# Fitting a helical minibinder to a CENP-V/GFA domain

How can a helix cover exposed hydrophobic side chains while also satisfying the histidines, charges and backbone groups around them? This site on a bacterial CENP-V/GFA domain-containing protein poses that problem for a 70-residue minibinder.

Target sequence: MPQKYIGSCHCGAVAFETELDTASCITCNCSMCGRAGTVLSFVPENAFHLQKGADELTDYLFHKEHIHHVFCQTCGIKPFAYAKGENGETTYAVNLRCLENLDIDSLTPQKVDGKSY

Starting binder: GSSSDAFTLEILALALEFLKLEMEEEAELLKNDPDVTEEEYEEFMEEVEETIENMRELIREMREAAAAAG

Backbone model:
């Protein structure tokens, strides 16, 4: 059942609200996710609201610039990423490590092998 | 109807769609990696394309199931 969460980077310059169900979360061993150490849940655009810090984010785009990998420019935390799907709607990948009042160690993320064979 | 079940399936479909984009990013990194031979890249791309198609099919099935659950 989805619940409302508040999240932020470490220094607090970037803050957001989201509705998500932490039972549906993943870790990924792809080059970006592995280095960022993120535990991800995915939400549609209407369930994600950036509350502060839009101008505090560094946006790392590479290749075809499909995924916006954003980081707090002050503390370096990756609070979320976003991309447009094939239907033109934006999906947010939320770093659950950034959510308030969530015991990250209580989660059992599904491990995704992002290194294709 | 059972909105939480439908919401969960839709969230999983969104996750797969995003992961598909991440796999495409990984493929582009390998394309430009000087340590990867053309044969290794082509084998990797065949696996990526098959996986993406399977994910696309799964996304469609999950969205159909979410709509049926109401």
């Amino acid at each position: 059942m989805p619940q409302k969460y508040i999240g932020s980077c470490h220094c607090g310059a970037v803050a957001f609200e989201t509705e998500l169900d932490t039972a549906s979360c993943i870790t990924c061993n792809c080059s970006m996710c592995g280095r960022a150490g993120t535990v991800l849940s995915f939400v549609p655009e209407n369930a994600f609201h950036l509350q502060k810090g839009a101008d505090e984010l560094t946006d790392y785009l590479f290749h075809k610039e499909h995924i916006h990998h954003v980081f707090c420019q002050t503390c370096g935390i990756k609070p979320f990423a976003y991309a447009k799907g094939e239907n033109g709607e934006t999906t947010y990948a939320v770093n659950l490590r950034c959510l308030e009042n969530l015991d990250i160690d209580s989660l059992t993320p599904q491990k995704v092998d992002g290194k294709s064979y | 109807g059972s909105s939480s079940d439908a919401f969960t399936l839709e969230i999983l479909a969104l996750a797969l769609e995003f992961l598909k984009l991440e796999m495409e990013e990984e493929a582009e990194l390998l394309k430009n990696d000087p340590d990867v031979t053309e044969e290794e890249y082509e084998e990797f791309m065949e696996e990526v394309e098959e996986t993406i198609e399977n994910m696309r099919e799964l996304i469609r099935e999950m969205r159909e199931a979410a709509a049926a659950a109401g």

Every structure and every effect on binding described here comes from calculation rather than measurement. Each design is compared with the template, the best design so far. Target residues are labelled as such; all others are the binder's.

## Design 1

Problem: What do L21M and E25F do in helix 1?

Solution: Predicted affinity falls, so the template stays. In it, both positions touch target Ile67, and Glu25 also meets target Phe62 and hydrogen-bonds to target His69. Phenylalanine cannot form that bond, a possible cause, although the mutant cannot be placed reliably.

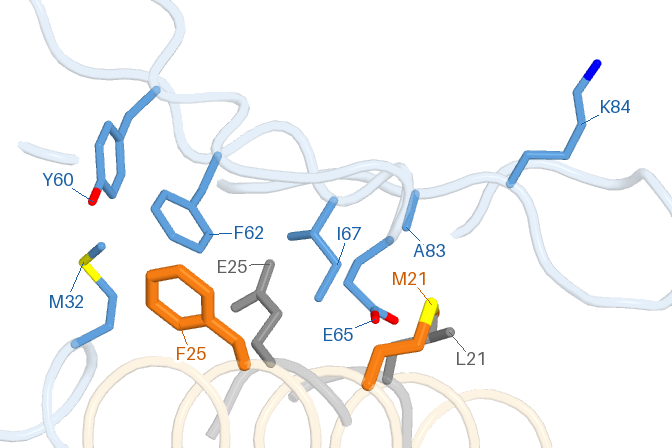
E25F and L21M near target Phe62 and Ile67, with old side chains gray, new ones orange and target residues blue. Each close-up shows one of several predicted models, with close polar atoms joined by dashes; only those that persist from model to model count as bonds in the text.

## Design 2

Problem: How do F18I and E28L fare together?

Solution: The design ranks lower and is dropped. Phe18 nestles among target Phe42, Ile67, Ala81, Tyr82, Ala83, Thr91 and Ala93, while Glu28 touches target His63. Isoleucine may underfill the Phe18 pocket, but the new binding geometry is uncertain.

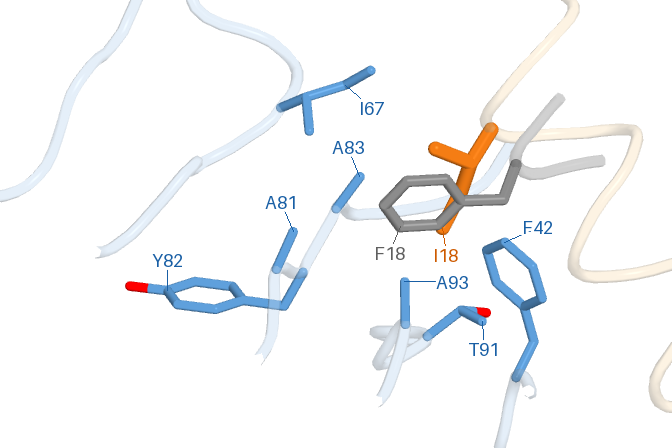
F18I among target Phe42, Ile67 and Tyr82.

## Design 3

Problem: What follows from adding a hydroxyl through F7Y?

Solution: The modelled interface improves, making this the template. Tyr7 keeps the contact with target Pro2 and also reaches target Asp21, hydrogen-bonding to its backbone. That bond plausibly explains the gain from this lone mutation.

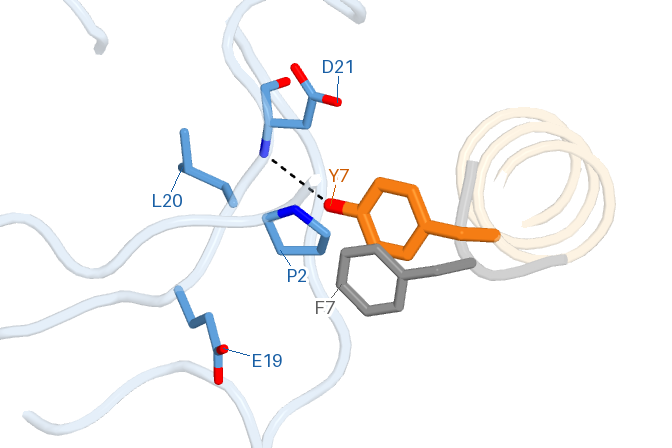
F7Y beside target Pro2 and Asp21.

## Design 4

Problem: What happens when K20A and E28L remove charges from helix 1?

Solution: Predicted affinity rises, and both are kept. Ala20 gives up a salt bridge to target Glu86; Leu28 loses a hydrogen bond to target His63 but still lies against it. Elsewhere, Glu25 gains a bond to the backbone of target Ile67. The acceptance of E28L here points to F18I as design 2's likelier liability.

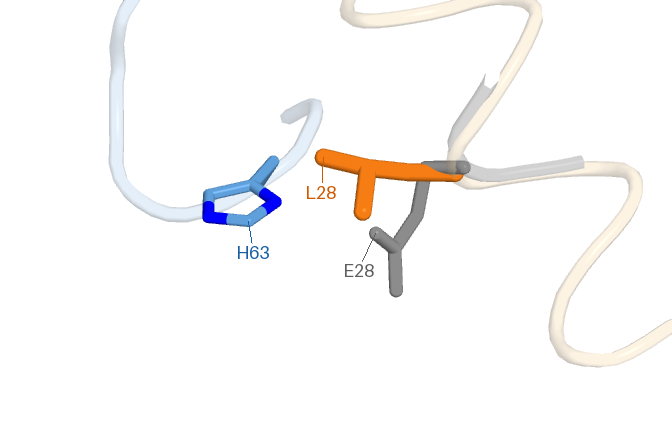
E28L beside target His63.

## Design 5

Problem: How does the calculation treat S4M, A15Q and N32E?

Solution: It favors them, and all join the template. Gln15 rests against target Phe42, as alanine does, while positions 4 and 32 have no lasting target contact before or after. The contacts leave the gain unexplained.

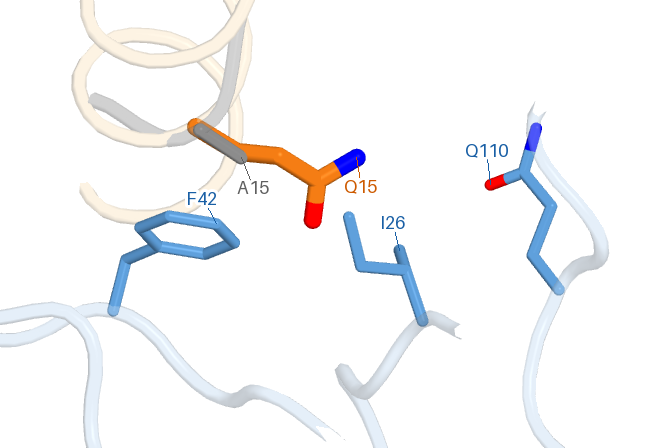
A15Q near target Ile26, Phe42 and Gln110.

## Design 6

Problem: What comes of F18Q, E22G, L29Q and E47I?

Solution: This is a far poorer predicted binder, with no dependable placement, and is discarded. Polar glutamine probably suits the hydrophobic Phe18 pocket badly. Glycine removes a side chain touching target Ile67 and may loosen helix 1. In the template, Leu29 only grazes the target and Glu47 has no stable partner there.

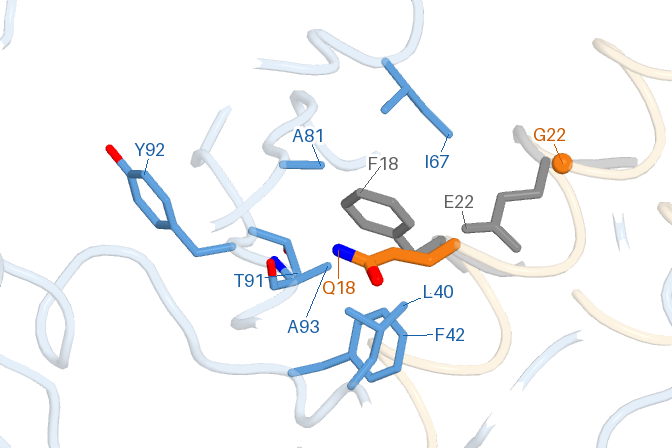
F18Q and E22G, laid onto the template's pose, near target Phe42 and Ile67.

## Design 7

Problem: Where does a design with E17N, L21E and A27S rank?

Solution: Far lower, so the template stands. Asn17 loses Glu17's hydrogen bond to the backbone of target Glu86 and only brushes target Gly85. Glu21 bonds to target His66, while Glu24 stops doing so. Replacing leucine with a charge against target Ile67 may also be costly. Position 27 remains off the interface.

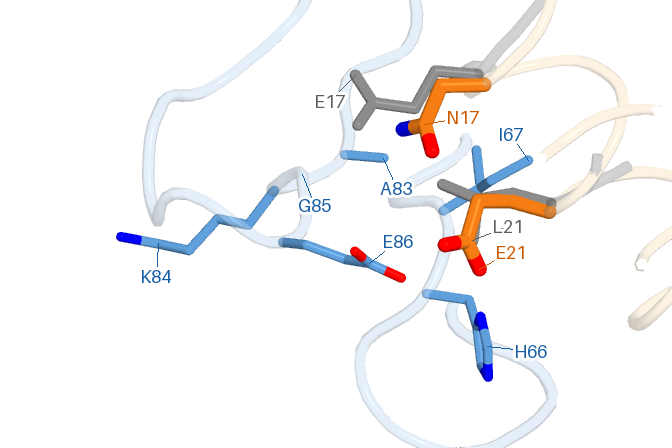
L21E and E17N near target His66, Ile67, Gly85 and Glu86.

## Design 8

Problem: What is the effect of Q15A, F18L, L28I and V48L?

Solution: Predicted affinity falls steeply, and none is kept. The arrangement of the complex is unresolved. In the template, Gln15 touches target Phe42, Leu28 touches target His63, and Val48 lies outside the interface. Losing the Phe18 ring is the leading suspect, though it is not isolated.

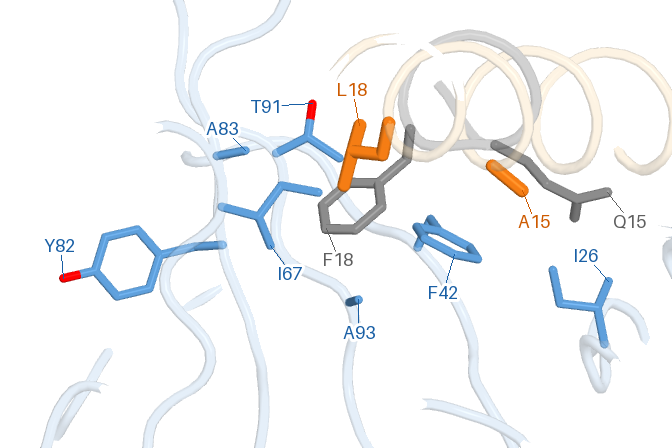
F18L and Q15A near target Ile26, Phe42 and Ile67.

## Design 9

Problem: How do T8R, E22M and I59A change the prediction?

Solution: They give a better predicted binder, the next template. Met22 retains contact with target Ile67 and adds target Cys28, nonpolar neighbors that probably suit a thioether better than a carboxylate. Arg8 and Ala59 make no persistent target contact. Meanwhile Met4 settles against target Met1 and Pro2, and Tyr7 lets go of target Asp21.

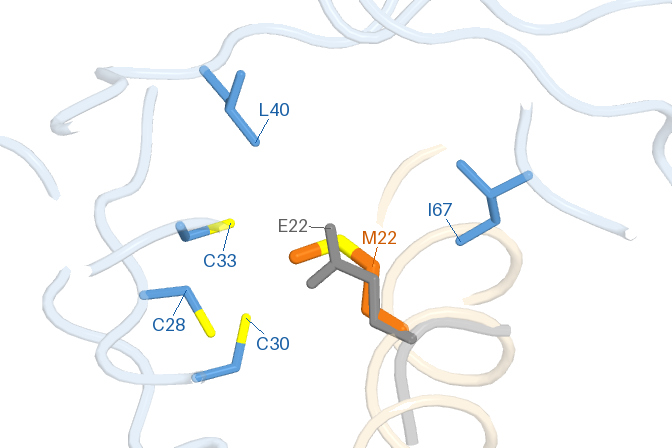
E22M near target Cys28, Cys30 and Ile67.

## Design 10

Problem: What results from E17D, L19F, E25V and E32A?

Solution: The set is strongly disfavored by the calculation and left behind. Without a trustworthy model, explanations are tentative. Phenylalanine may crowd Leu19's place against target Ile26 and Val112, and valine cannot reproduce Glu25's bond to target His69. In the template, Glu17 sits near the like-charged target Glu86, and Glu32 merely skims target His63.

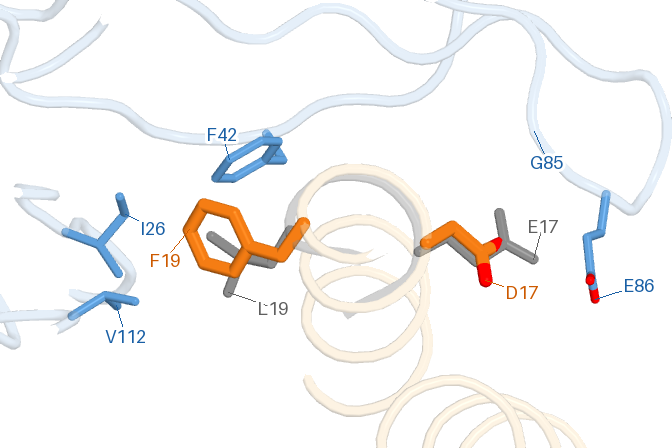
L19F and E17D near target Ile26, Glu86 and Val112.

## Design 11

Problem: What do the more polar side chains of L16T and F44H bring?

Solution: The design ranks higher and becomes the template. Position 16 stays out of contact, and His44 in helix 2 touches target Tyr117 more lightly than phenylalanine does. The benefit may be indirect, since Tyr7 and Glu17 regain their bonds to the backbones of target Asp21 and Glu86, respectively.

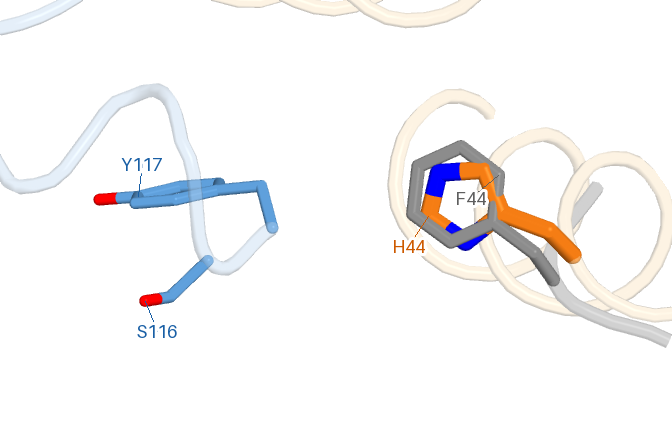
F44H beside target Ser116 and Tyr117.

## Design 12

Problem: How does the interface respond to M23I, N54E, M62L and G70Q?

Solution: The modelled interface improves, and all carry forward. Ile23 takes methionine's place against target Tyr117. The other positions, in helix 2 and at the chain's end, do not engage the target, so the contacts offer no clear cause.

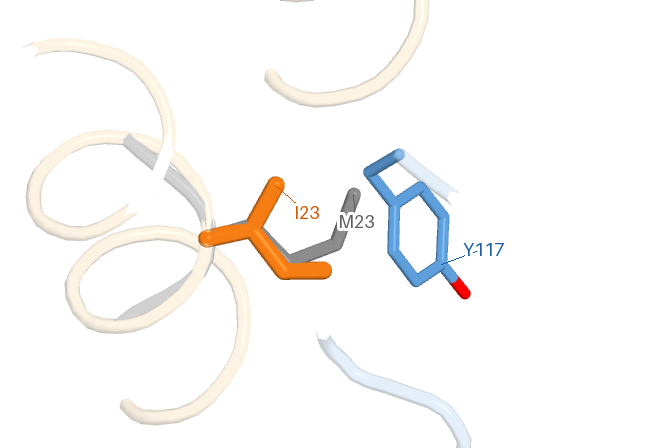
M23I beside target Tyr117.

## Design 13

Problem: What happens with F18L, I23L and E26Y?

Solution: Predicted affinity falls sharply; the template is unchanged. Within the pocket, Leu18 reaches only target Phe42 and Ile67. Tyr26 forfeits Glu26's hydrogen bonds to the side chain and backbone of target Ser31. New contacts from Leu23 and Tyr26 to target Gly114 apparently cannot compensate.

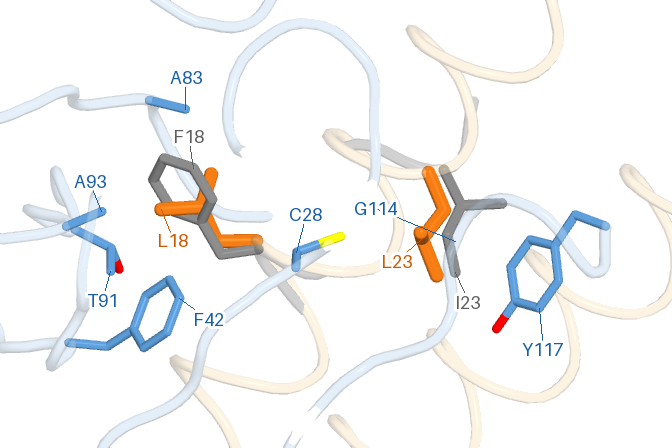
F18L and I23L near target Phe42, Gly114 and Tyr117.

## Design 14

Problem: How does pairing E26W with R56A turn out?

Solution: The modelled interface deteriorates, and neither is adopted. Trp26 lies against target Cys28, Cys30, Gly114 and Tyr117 but lacks glutamate's bonds to target Ser31. Position 56 has no target partner either way, making those lost bonds the likelier cause.

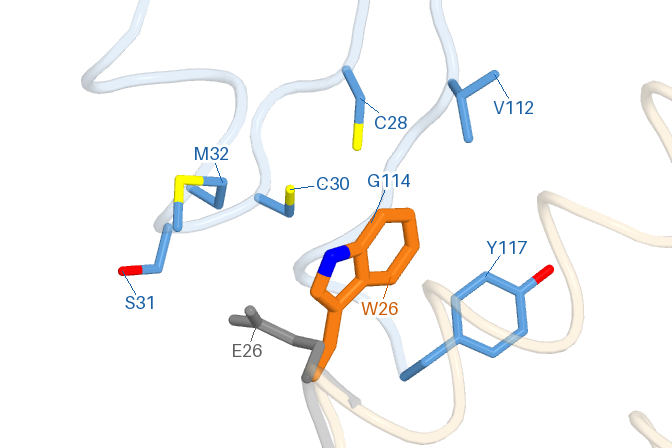
E26W near target Cys28, Cys30, Ser31 and Tyr117.

## Design 15

Problem: What does the calculation make of F18Y, E25M and R60I?

Solution: They are heavily disfavored and set aside. Tyr18 loses target Ala81, Tyr82 and Thr91, perhaps because the pocket accommodates a hydroxyl poorly. Met25 keeps only target Phe62, losing the bond to target His69, and Ile60 abandons arginine's salt bridge to target Glu86. Any of these could contribute.

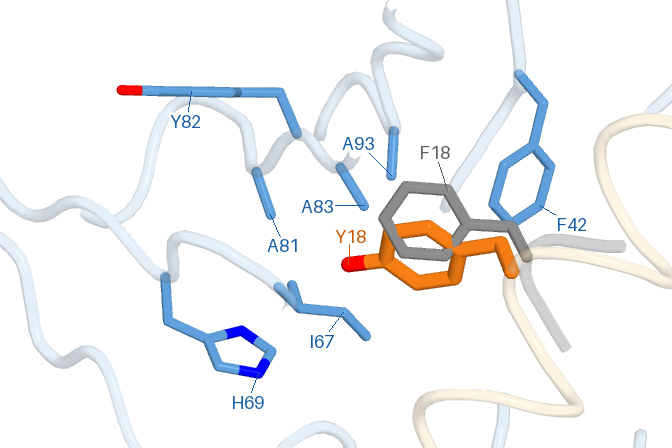
F18Y among target Phe42, Ile67, Ala83 and Ala93.

## Design 16

Problem: How does F18L fare alongside E25R?

Solution: The result is a much poorer predicted binder and is not retained. Leu18 holds only target Phe42, Ala83 and Thr91. Arg25 still touches target Phe62 and His69 but loses target Ile67 and the hydrogen bond. An underfilled pocket and a reversed charge are both plausible causes.

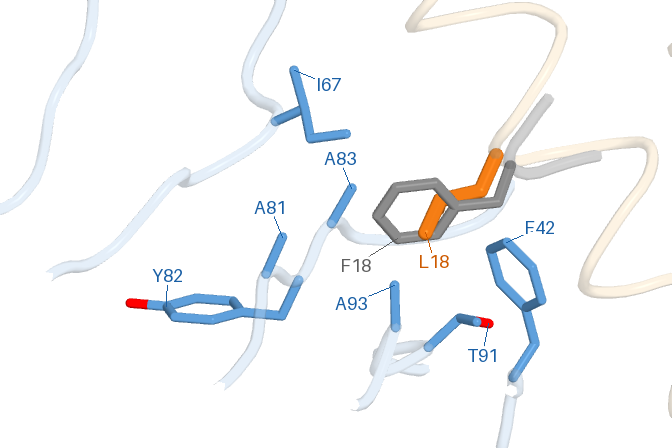
F18L among target Phe42, Ala83 and Thr91.

## What this target wants

The best overall is design 12, which ranks far higher than the start and has a confidently predicted interface.

Final binder: GSSMDAYRLEILALQTEFLALMIEEEALLLKEDPDVTEEEYEEHMEEVEETIEEMRELARELREAAAAAQ

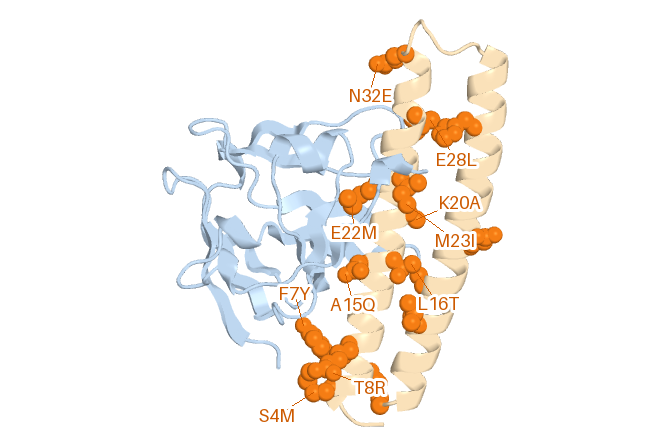
The final complex, with the target pale blue, the binder pale orange and side chains that differ from the start as orange spheres.

The predictions favor an interface carried by helix 1, with Phe18 in the pocket around target Phe42 and Ile67. They also favor glutamates as hydrogen-bond acceptors: Glu25 for target His69 and Glu26 for target Ser31. Every design replacing one of these ranks lower, though always with other mutations present.

Around them, the favored designs place nonpolar Leu19 against target Ile26 and Val112, Leu21 against target Ile67, Met22 against target Cys28 and Ile23 against target Tyr117. Tyr7, able to bond to target backbone, is the only individually demonstrated gain in predicted affinity. Glu17 and Arg60 add polar links to target Glu86.

The predictions argue against smaller or more polar side chains at 18, nonpolar or positive ones at 25, aromatic rings at 26 and, more tentatively, a negative charge at 21.